# Reading a nanobody interface, mutant by mutant

The target is an HPt domain-containing protein from Flammeovirga, possibly a single domain of it: MSTVQNPKMYDLTQLQALSRGDDSFVTKMIDSFLTNLNEGMEEINEAKSYNDWSTIAKVAHRLKPSFQILGVSSLSDVILHLEKDYLLDDFDEKGYIEIINTFLTSSSILKDQIQQFLHN

The starting binder is a 120-residue nanobody: ELQLVESGGGLVQAGGSLTVSCAASGRTDSILFMGWSRQAPGKERELVAGILNDIITAYADTVKGRFTISRDNAKNTLYLQMNSLKPEDTAMYYCAAITNTYSGKRVTYWGQGTQVTVSG

Co-folded model of the target and the binder:
């Protein structure tokens, strides 16, 4: 039994409303999202090791609509920073790495929450 | 803001095929998800197919392998190709879309539906 709760990061209300009485569809869509998120996290982690900031920005851009449909608003600013900050004239590389780590840590928490949803 | 109009429904014999279409107009560049729901007489509406990011598709178990969802972004049209139709596929088929408003909220839009009747 868990006594520590992270705030719920996602909102499935709209997808659940569409699938009225067939939660298996929501489950399949969420499974597909988890696969996409895992692949993106792996791509970001690898790109980070090569300082390939443009790849990280592309992956963040690719993931953004999925986070939006799932109501993951807590990562909206993080995603925007990943997309844009490496292009700044005064680019702060250490700050950008901290943003990458925040994204990866927060996405891991999101993944755990969604996996717990799938077991119920 | 967004309008959805279904077409292509009709009467078809069991074992036959039919394609239904959904034309989207208005704020089509804000669409995050599109899908097909159906409602048979005396039953709850069920989501049978969905497409997210024009890449991720999911199907209800009752239609998997027989139905194919696709989207033509140039025409802003969603399609559902229905093969190997059965009498239990008889339903009003509704197009649904989830958009991101410019205020950041997600809104679900529904079409008025197109009737598919499978006889035999």
């Amino acid at each position: 039994m868990s006594t520590v709760q992270n705030p719920k990061m996602y909102d499935l209300t709209q997808l659940q409303a569409l699938s009225r009485g067939d939660d298996s569809f929501v489950t399949k869509m969420i499974d597909s999202f988890l696969t996409n998120l895992n692949e993106g996290m792996e791509e970001i982690n690898e790109a980070k090791s090569y300082n390939d900031w443009s790849t990280i920005a592309k992956v963040a851009h690719r993931l953004k609509p999925s986070f939006q449909i799932l109501g993951v608003s807590s990562l909206s600013d993080v995603i925007l920073h990943l997309e844009k900050d490496y292009l700044l004239d005064d680019f702060d590389e250490k700050g950008y790495i901290e943003i990458i780590n925040t994204f990866l840590t927060s996405s891991s928490i999101l993944k755990d929450q969604i996996q717990q949803f799938l077991h119920n | 803001e967004l309008q959805l109009v279904e077409s292509g429904g009709g009467l078809v014999q069991a074992g036959g095929s039919l394609t239904v279409s959904c034309a989207a107009s208005g704020r089509t560049d804000s669409i995050l998800f599109m899908g097909w729901s159906r409602q048979a007489p005396g039953k709850e509406r069920e989501l049978v197919a969905g497409i997210l990011n024009d890449i991720i598709t999911a199907y209800a178990d009752t239609v998997k392998g027989r139905f194919t969802i696709s989207r033509d972004n140039a025409k802003n049209t969603l399609y559902l190709q229905m093969n190997s139709l059965k009498p239990e596929d008889t339903a009003m088929y509704y197009c649904a879309a989830i958009t991101n408003t410019y205020s950041g909220k997600r809104v679900t839009y529904w079409g008025q539906g197109t009737q598919v009747t499978v006889s035999g």

The site is mostly helical. There the target offers nonpolar L15, L18, F25, M29, F33, P65 and I69, polar Q14, S19, S32, N36, S66 and Q68, and positively charged K28 and R62, with R20 on a loop.

All structures and outcomes here are computed predictions, and none has been checked by experiment. Numbering is sequential along each chain and follows no antibody scheme. Mutations are always in the binder, and each mutant is compared with the current lead, initially the starting design.

## 1. G50R

Binder G50 lies in CDR2. Its contacts are unknown, since the starting design has no reliable placement on the target. Would G50R hurt the binder's grip?

Result: Yes, it is predicted to weaken binding. The placement stays uncertain, so no contact explains why.

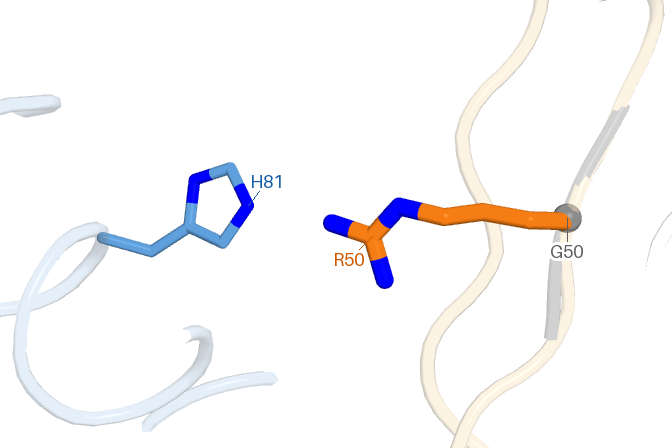
G50R near target H81, with the old binder laid onto the new pose, the old side chain gray, the new one orange and the target blue. Each close-up shows one of several predicted models, with close polar atoms joined by dashes; a bond that most other predictions lack is treated as absent in the text.

## 2. L52I

Binder L52, also in CDR2, likewise has no assignable partners. What's the verdict on L52I?

Result: Favorable, with far stronger predicted binding, and this becomes the current lead. Binder I52 settles against target M29, P65, S66 and I69. Leucine and isoleucine are the same size, so branching nearer the backbone probably fits this largely nonpolar patch better.

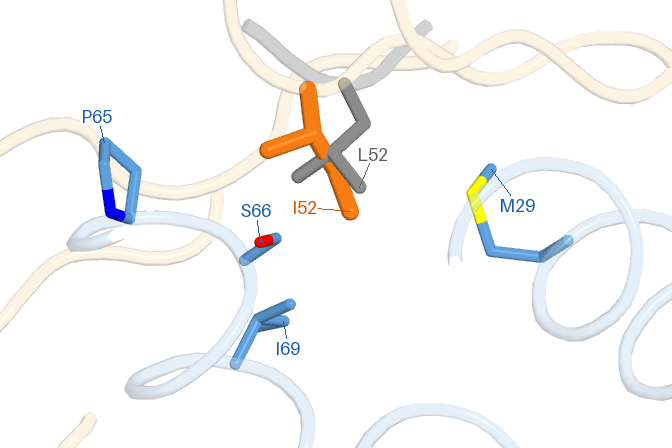
L52I with target M29, P65, S66 and I69.

## 3. I55G+I56V+N100L

In CDR2, I55 rests on target R62, and I56 on target S32, F33 and N36. In CDR3, N100 grazes target Q68. Does I55G+I56V+N100L strengthen, weaken or preserve binding?

Result: It preserves it, by this prediction, and the lead stands. Binder L100 packs against target Q68, but binder G55 loses contact and V56 makes little. With contacts also shifting elsewhere, gains and losses may cancel.

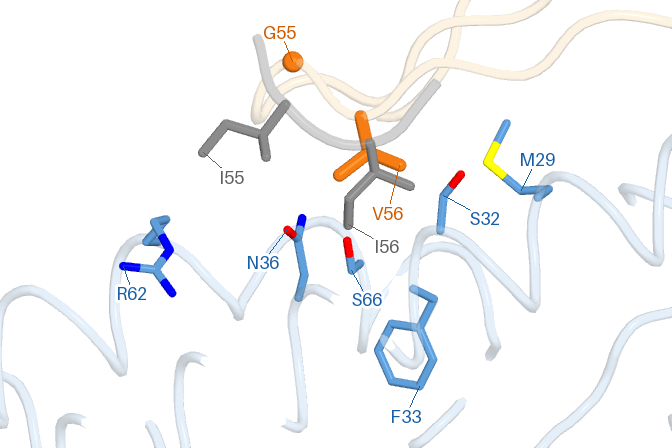
I56V and I55G with target S32, F33, N36 and R62.

## 4. R106L

Binder R106, in CDR3, leans on target Q14 and hydrogen-bonds to the backbone of target Q68. Does R106L reduce the binder's hold?

Result: No, the modelled hold becomes firmer, giving a new lead. Binder L106 meets target Q14 and I69, and binder L32 gains target P65. The added nonpolar packing apparently outweighs the lost hydrogen bond.

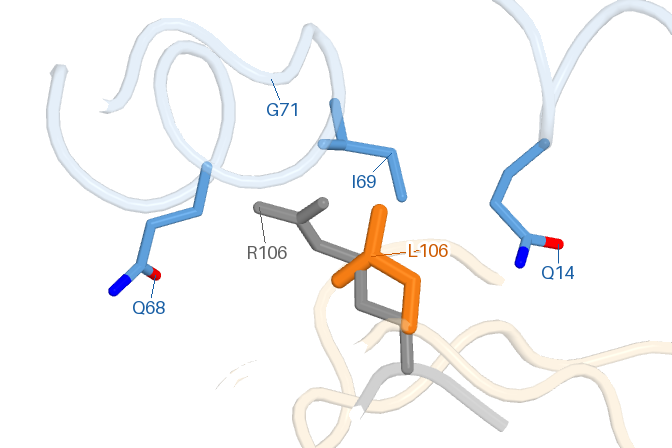
R106L with target Q14, Q68 and I69.

## 5. I56V

Binder I56 lies against target S32, F33 and N36. Would I56V alone hurt the grip?

Result: No, binding is expected to hold steady, and the lead is unchanged. Valine keeps the same partners, suggesting that isoleucine's extra carbon adds little.

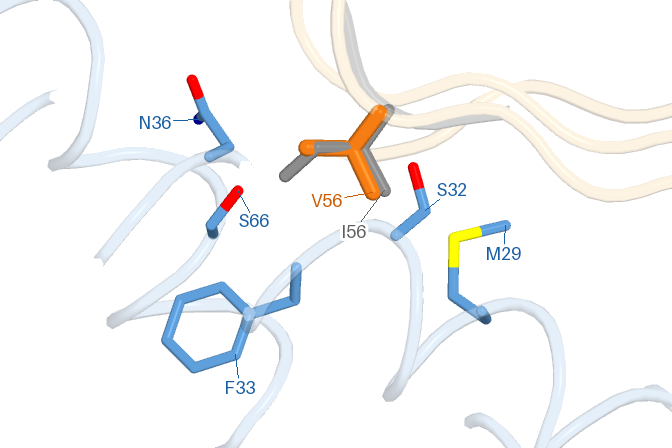
I56V with target S32, F33 and N36.

## 6. G50L+A96I+I98V

Binder G50 grazes target F25 and M29. In CDR3, A96 brushes target L18, while I98 sits against target Q14, L18 and I69. What's the verdict on G50L+A96I+I98V?

Result: Unfavorable, with far weaker predicted binding and no dependable placement. Crowding by the larger residues or lost packing at binder position 98 could be responsible, but these effects cannot be separated here.

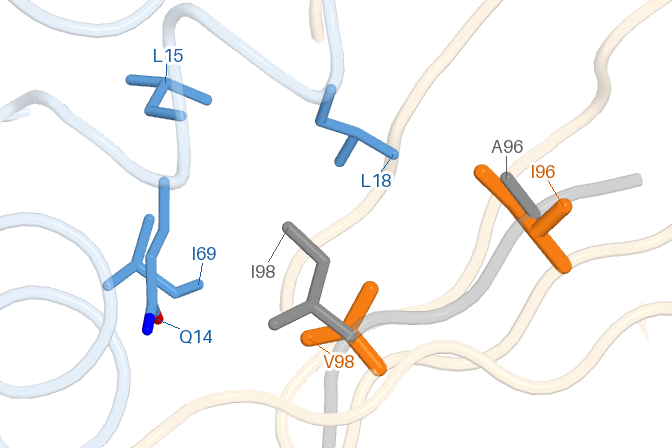
I98V and A96I with target Q14, L15, L18 and I69.

## 7. I51Y+I52L+I56F

In CDR2, I51 skims target M29, I52 meets target M29, P65, S66 and I69, and I56 meets target S32, F33 and N36. What is your estimate for I51Y+I52L+I56F: stronger, weaker or unchanged?

Result: Weaker, as computed. Binder Y51 has no stable contact, L52 keeps only target I69, and F56 shifts to target M29. Hydrogen bonds to target S32 and R62 disappear. Restoring leucine plausibly contributes, given mutant 2.

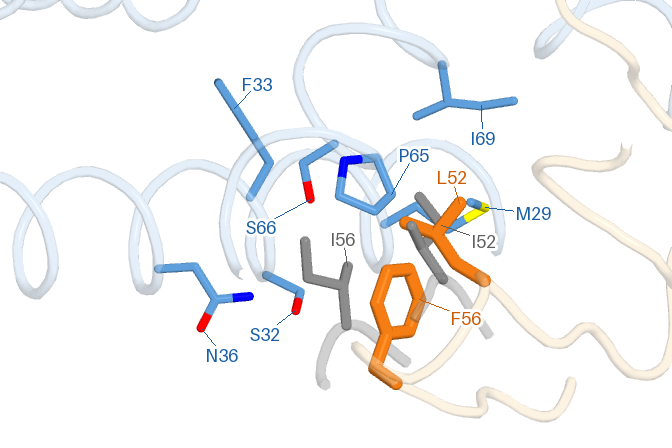
I52L and I56F with target M29, S32, F33, N36, P65, S66 and I69.

## 8. F33P

The binder's own F33, in CDR1, nestles among target L15, L18, M29 and I69. Does F33P loosen the hold?

Result: Yes, the predicted hold is greatly reduced, and the binder can no longer be placed reliably. Proline removes the aromatic ring and constrains the backbone, and either change could undo this hydrophobic cluster.

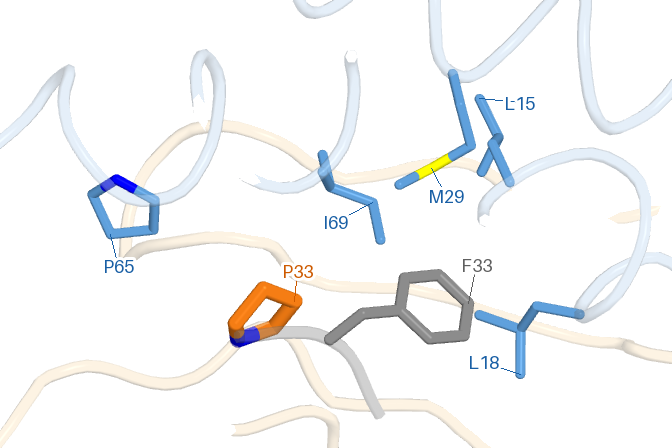
F33P with target L15, L18, M29 and I69.

## 9. F33Y+I98L

Binder F33 and I98 share target L18 and I69. The former also reaches target L15 and M29, the latter target Q14. Would F33Y+I98L hurt the grip?

Result: Yes, modelled binding weakens sharply, leaving no trustworthy pose. Tyrosine may bury a hydroxyl among nonpolar groups, or leucine may branch in an unsuitable place. Neither mutation is isolated.

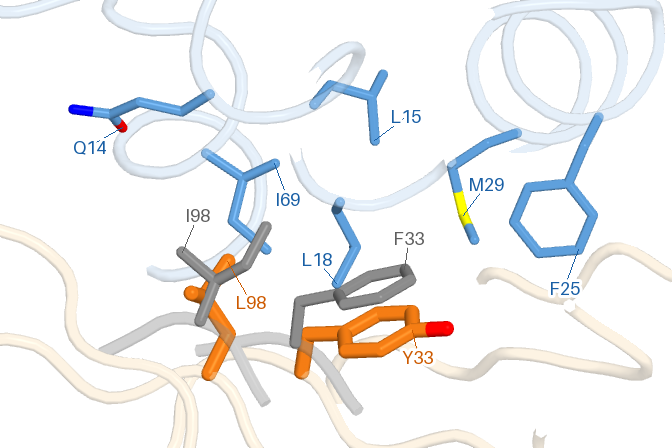
F33Y and I98L with target Q14, L15, L18, M29 and I69.

## 10. T57Q+I98F

The backbone of binder T57, in CDR2, hydrogen-bonds to target S32, and binder I98 contacts target Q14, L18 and I69. What's the verdict on T57Q+I98F?

Result: Unfavorable, with much weaker predicted binding. Binder Q57 loses the hydrogen bond. Binder F98 keeps its partners, but binder L32, T108 and W110 lose target I69, Q14 and L18, respectively. The ring may displace its neighbors, though T57Q could share the blame.

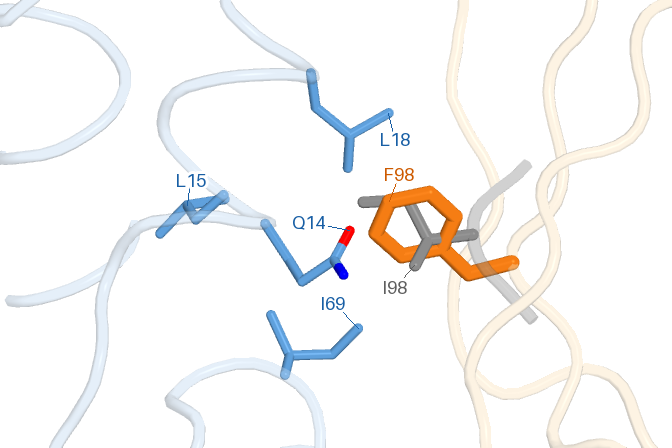
I98F with target Q14, L15, L18 and I69.

## 11. I55N+I56V+N100L

Binder I55 rests on target R62, I56 on target S32, F33 and N36, and N100 just reaches target Q68. Do you expect I55N+I56V+N100L to strengthen, weaken or preserve binding?

Result: It strengthens it, by this prediction, and all three mutations enter the lead. Binder L100 packs against target Q68, V56 keeps target S32 and N36, and N55 only brushes target R62. Comparison with mutant 3 hints that asparagine serves better than glycine, but R106L is also present now.

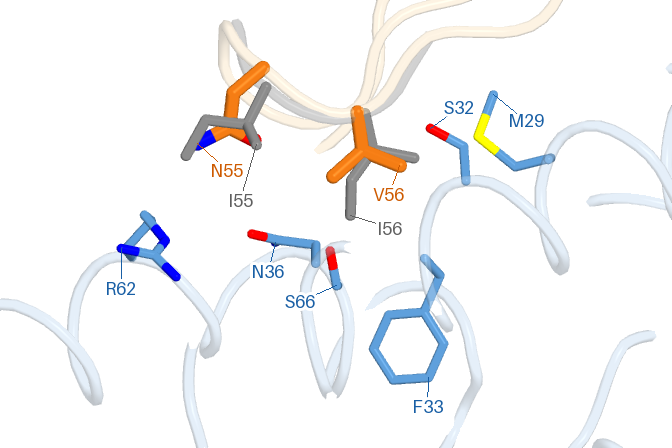
I56V and I55N with target S32, F33, N36 and R62.

## 12. L32V+I52P

Binder L32, in CDR1, covers target P65, Q68 and I69, while binder I52 meets target M29, P65, S66 and I69. Does L32V+I52P reduce the hold?

Result: Yes, the computed hold falls steeply, and the placement becomes uncertain. Valine may be too short, or proline may distort CDR2.

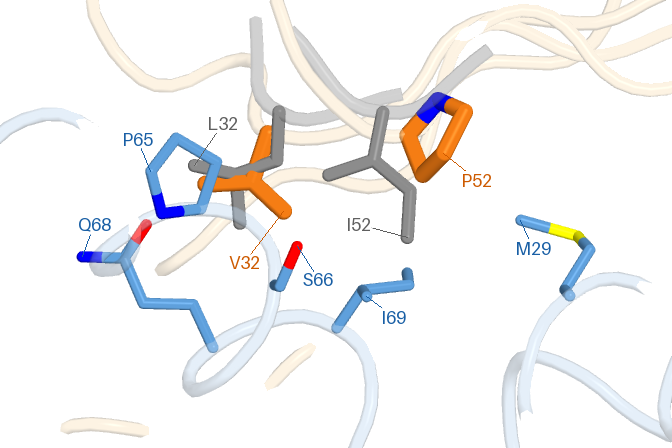
I52P and L32V with target M29, P65, S66, Q68 and I69.

## 13. I52Q+L106Y

Binder I52 sits on target M29, P65, S66 and I69. Binder L106 contacts target Q14 and I69, its backbone hydrogen-bonding to that glutamine. Would I52Q+L106Y hurt the grip?

Result: Yes, predicted binding is far weaker. Binder Q52 hydrogen-bonds to target S66, and binder Y106 to the backbone of target Q68, but packing against target P65, S32 and N36 is lost. The new polar bonds seem a poor substitute for close fit.

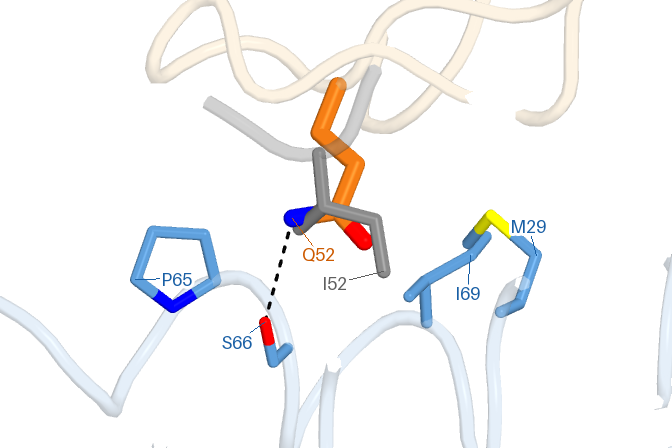
I52Q with target M29, P65, S66 and I69.

## 14. L32G+A58G+L100Q

Binder L32 covers target P65, Q68 and I69, A58 in CDR2 tucks against target F25, K28 and M29, and L100 meets target Q68. What's the verdict on L32G+A58G+L100Q?

Result: Unfavorable, with weaker modelled binding. Binder Q100 adds a hydrogen bond to target Q68, but both glycines make only glancing contact, and binder K64 nears the similarly charged target K28. Lost packing is a likely cause, perhaps with some repulsion.

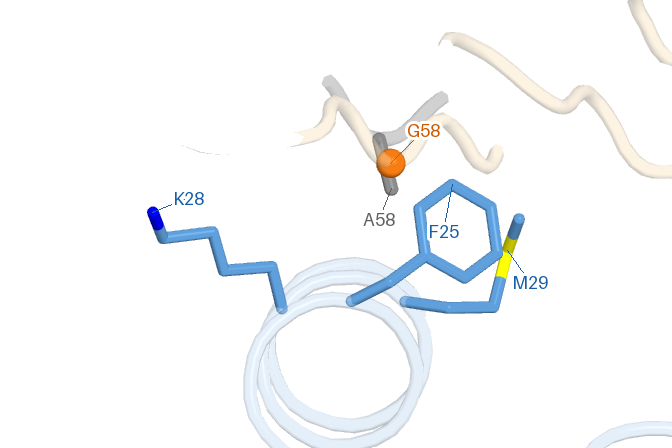
A58G with target F25, K28 and M29.

## 15. A96I+L100I

Binder A96 brushes target L18, and binder L100 lies on target Q68. What is your estimate for A96I+L100I: stronger, weaker or unchanged?

Result: About unchanged, as predicted, so the lead stays. Binder I100 keeps target Q68. Binder I96 now presses on target L18 while binder W110 loses it, possibly an even trade.

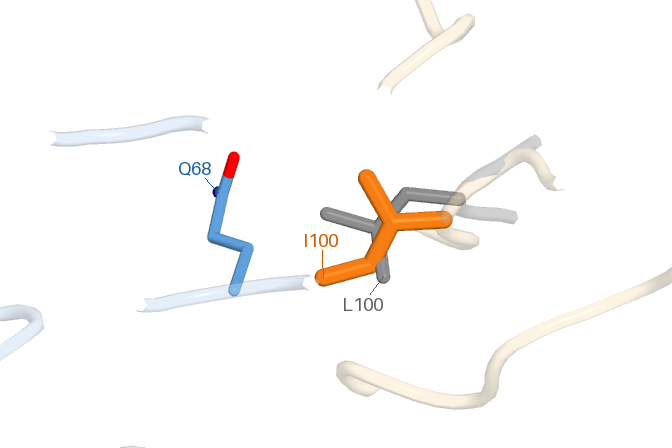
L100I with target Q68.

## 16. A96F

Binder A96 still makes only light contact with target L18. Does A96F reduce the hold?

Result: Yes, the predicted hold is much reduced. Binder F96 packs against target L18, so the contacts do not explain the drop. Since isoleucine appears tolerated, the rigid ring may exceed the available space.

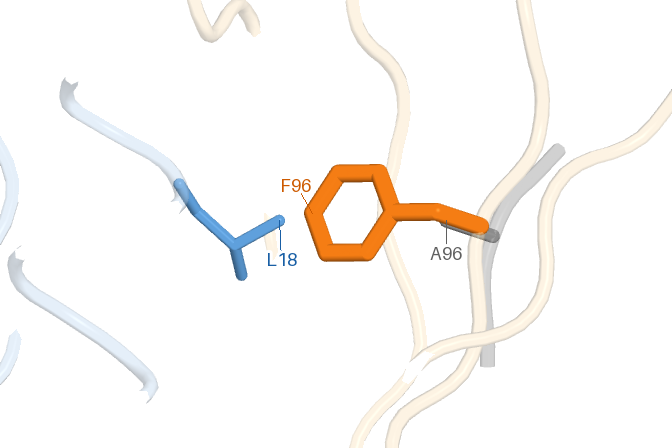
A96F with target L18.

## 17. N53G+T99V

Binder N53, in CDR2, rests on target P65, while T99, in CDR3, has no consistent target partner. Would N53G+T99V hurt the grip?

Result: No, it is predicted to improve it, and this becomes the current lead. Binder G53 merely skims target P65 and binder V99 gains no partner, so the contacts offer no explanation. Either mutation might favor a suitable loop shape.

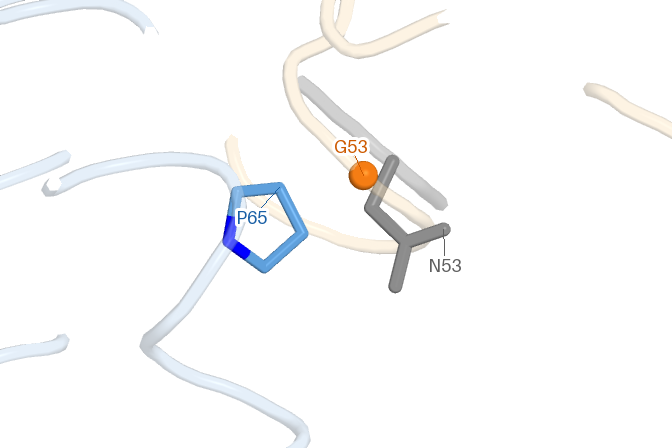
N53G with target P65.

## 18. N55D+V107P

Binder N55 now hydrogen-bonds to target N36 and leans on target R62. In CDR3, V107 makes no lasting contact. What's the verdict on N55D+V107P?

Result: Indifferent, with no real change in computed binding, and the lead remains. Binder D55 trades the hydrogen bond for a salt bridge to target R62. Any benefit may be offset by CDR3 losing some contact with target Q14 and I69.

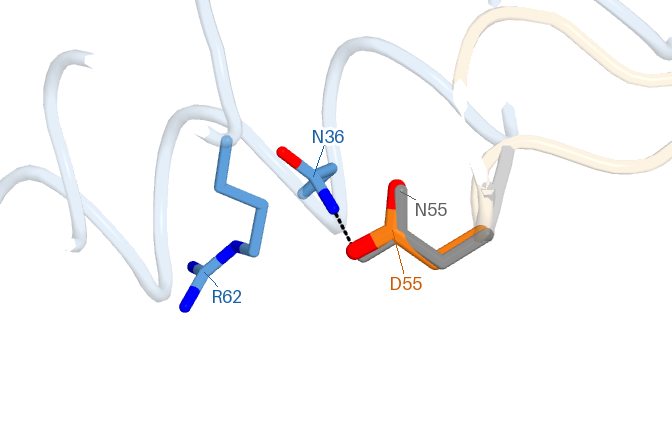
N55D with target N36 and R62.

## 19. T57D

Binder T57 hydrogen-bonds through its backbone to target S32. Does T57D strengthen, weaken or preserve binding?

Result: It preserves it, by this prediction, and is not carried forward. Aspartate keeps the bond, presumably because the side chain takes no part in it.

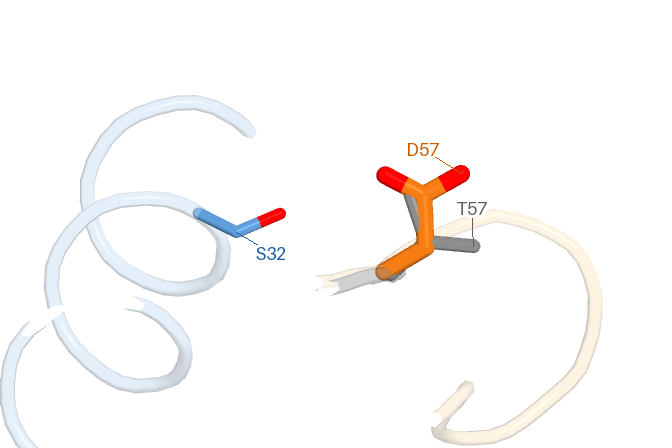
T57D with target S32.

## What this target wants

The best design is mutant 17, carrying L52I+N53G+I55N+I56V+T99V+N100L+R106L. It has a confidently modelled interface and is predicted to bind far better than the start.

Its sequence is: ELQLVESGGGLVQAGGSLTVSCAASGRTDSILFMGWSRQAPGKERELVAGIIGDNVTAYADTVKGRFTISRDNAKNTLYLQMNSLKPEDTAMYYCAAIVLTYSGKLVTYWGQGTQVTVSG

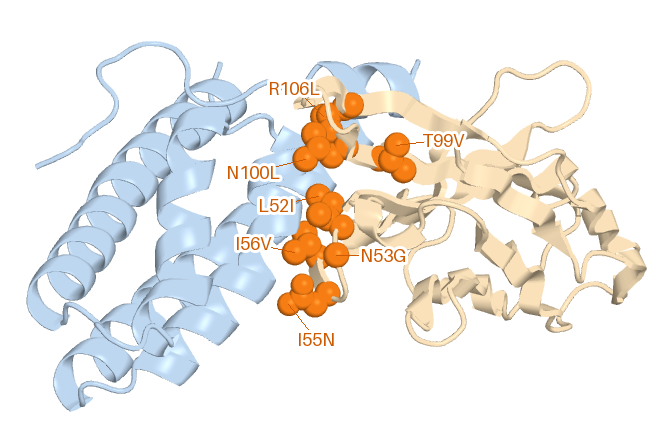
The final complex, with the target pale blue, the binder pale orange and side chains that differ from the start as orange spheres.

The predictions favor a closely fitted hydrophobic core, with binder F33, I52 and I98 converging on target I69 and its nonpolar surroundings. Single mutations support isoleucine over leucine at 52 and phenylalanine over proline at 33, while the case for I98 rests on combined mutations.

Around that core, they favor leucine at binder position 106 and, less directly, L32 and A58. Binder framework residues L47 and W110 also cover target L18. Polar links complete the modelled interface, joining binder N55, D61, T108 and the backbone of T57 to target N36, K28, Q14 and S32, respectively. Binder G53 and V99 are favored as a pair.

Some binder positions appear to allow a choice: asparagine or aspartate at 55, valine or isoleucine at 56, threonine or aspartate at 57, and leucine or isoleucine at 100. The predictions disfavor arginine at 50, phenylalanine at 96, and combinations that reshape the core or give up its packing for extra hydrogen bonds.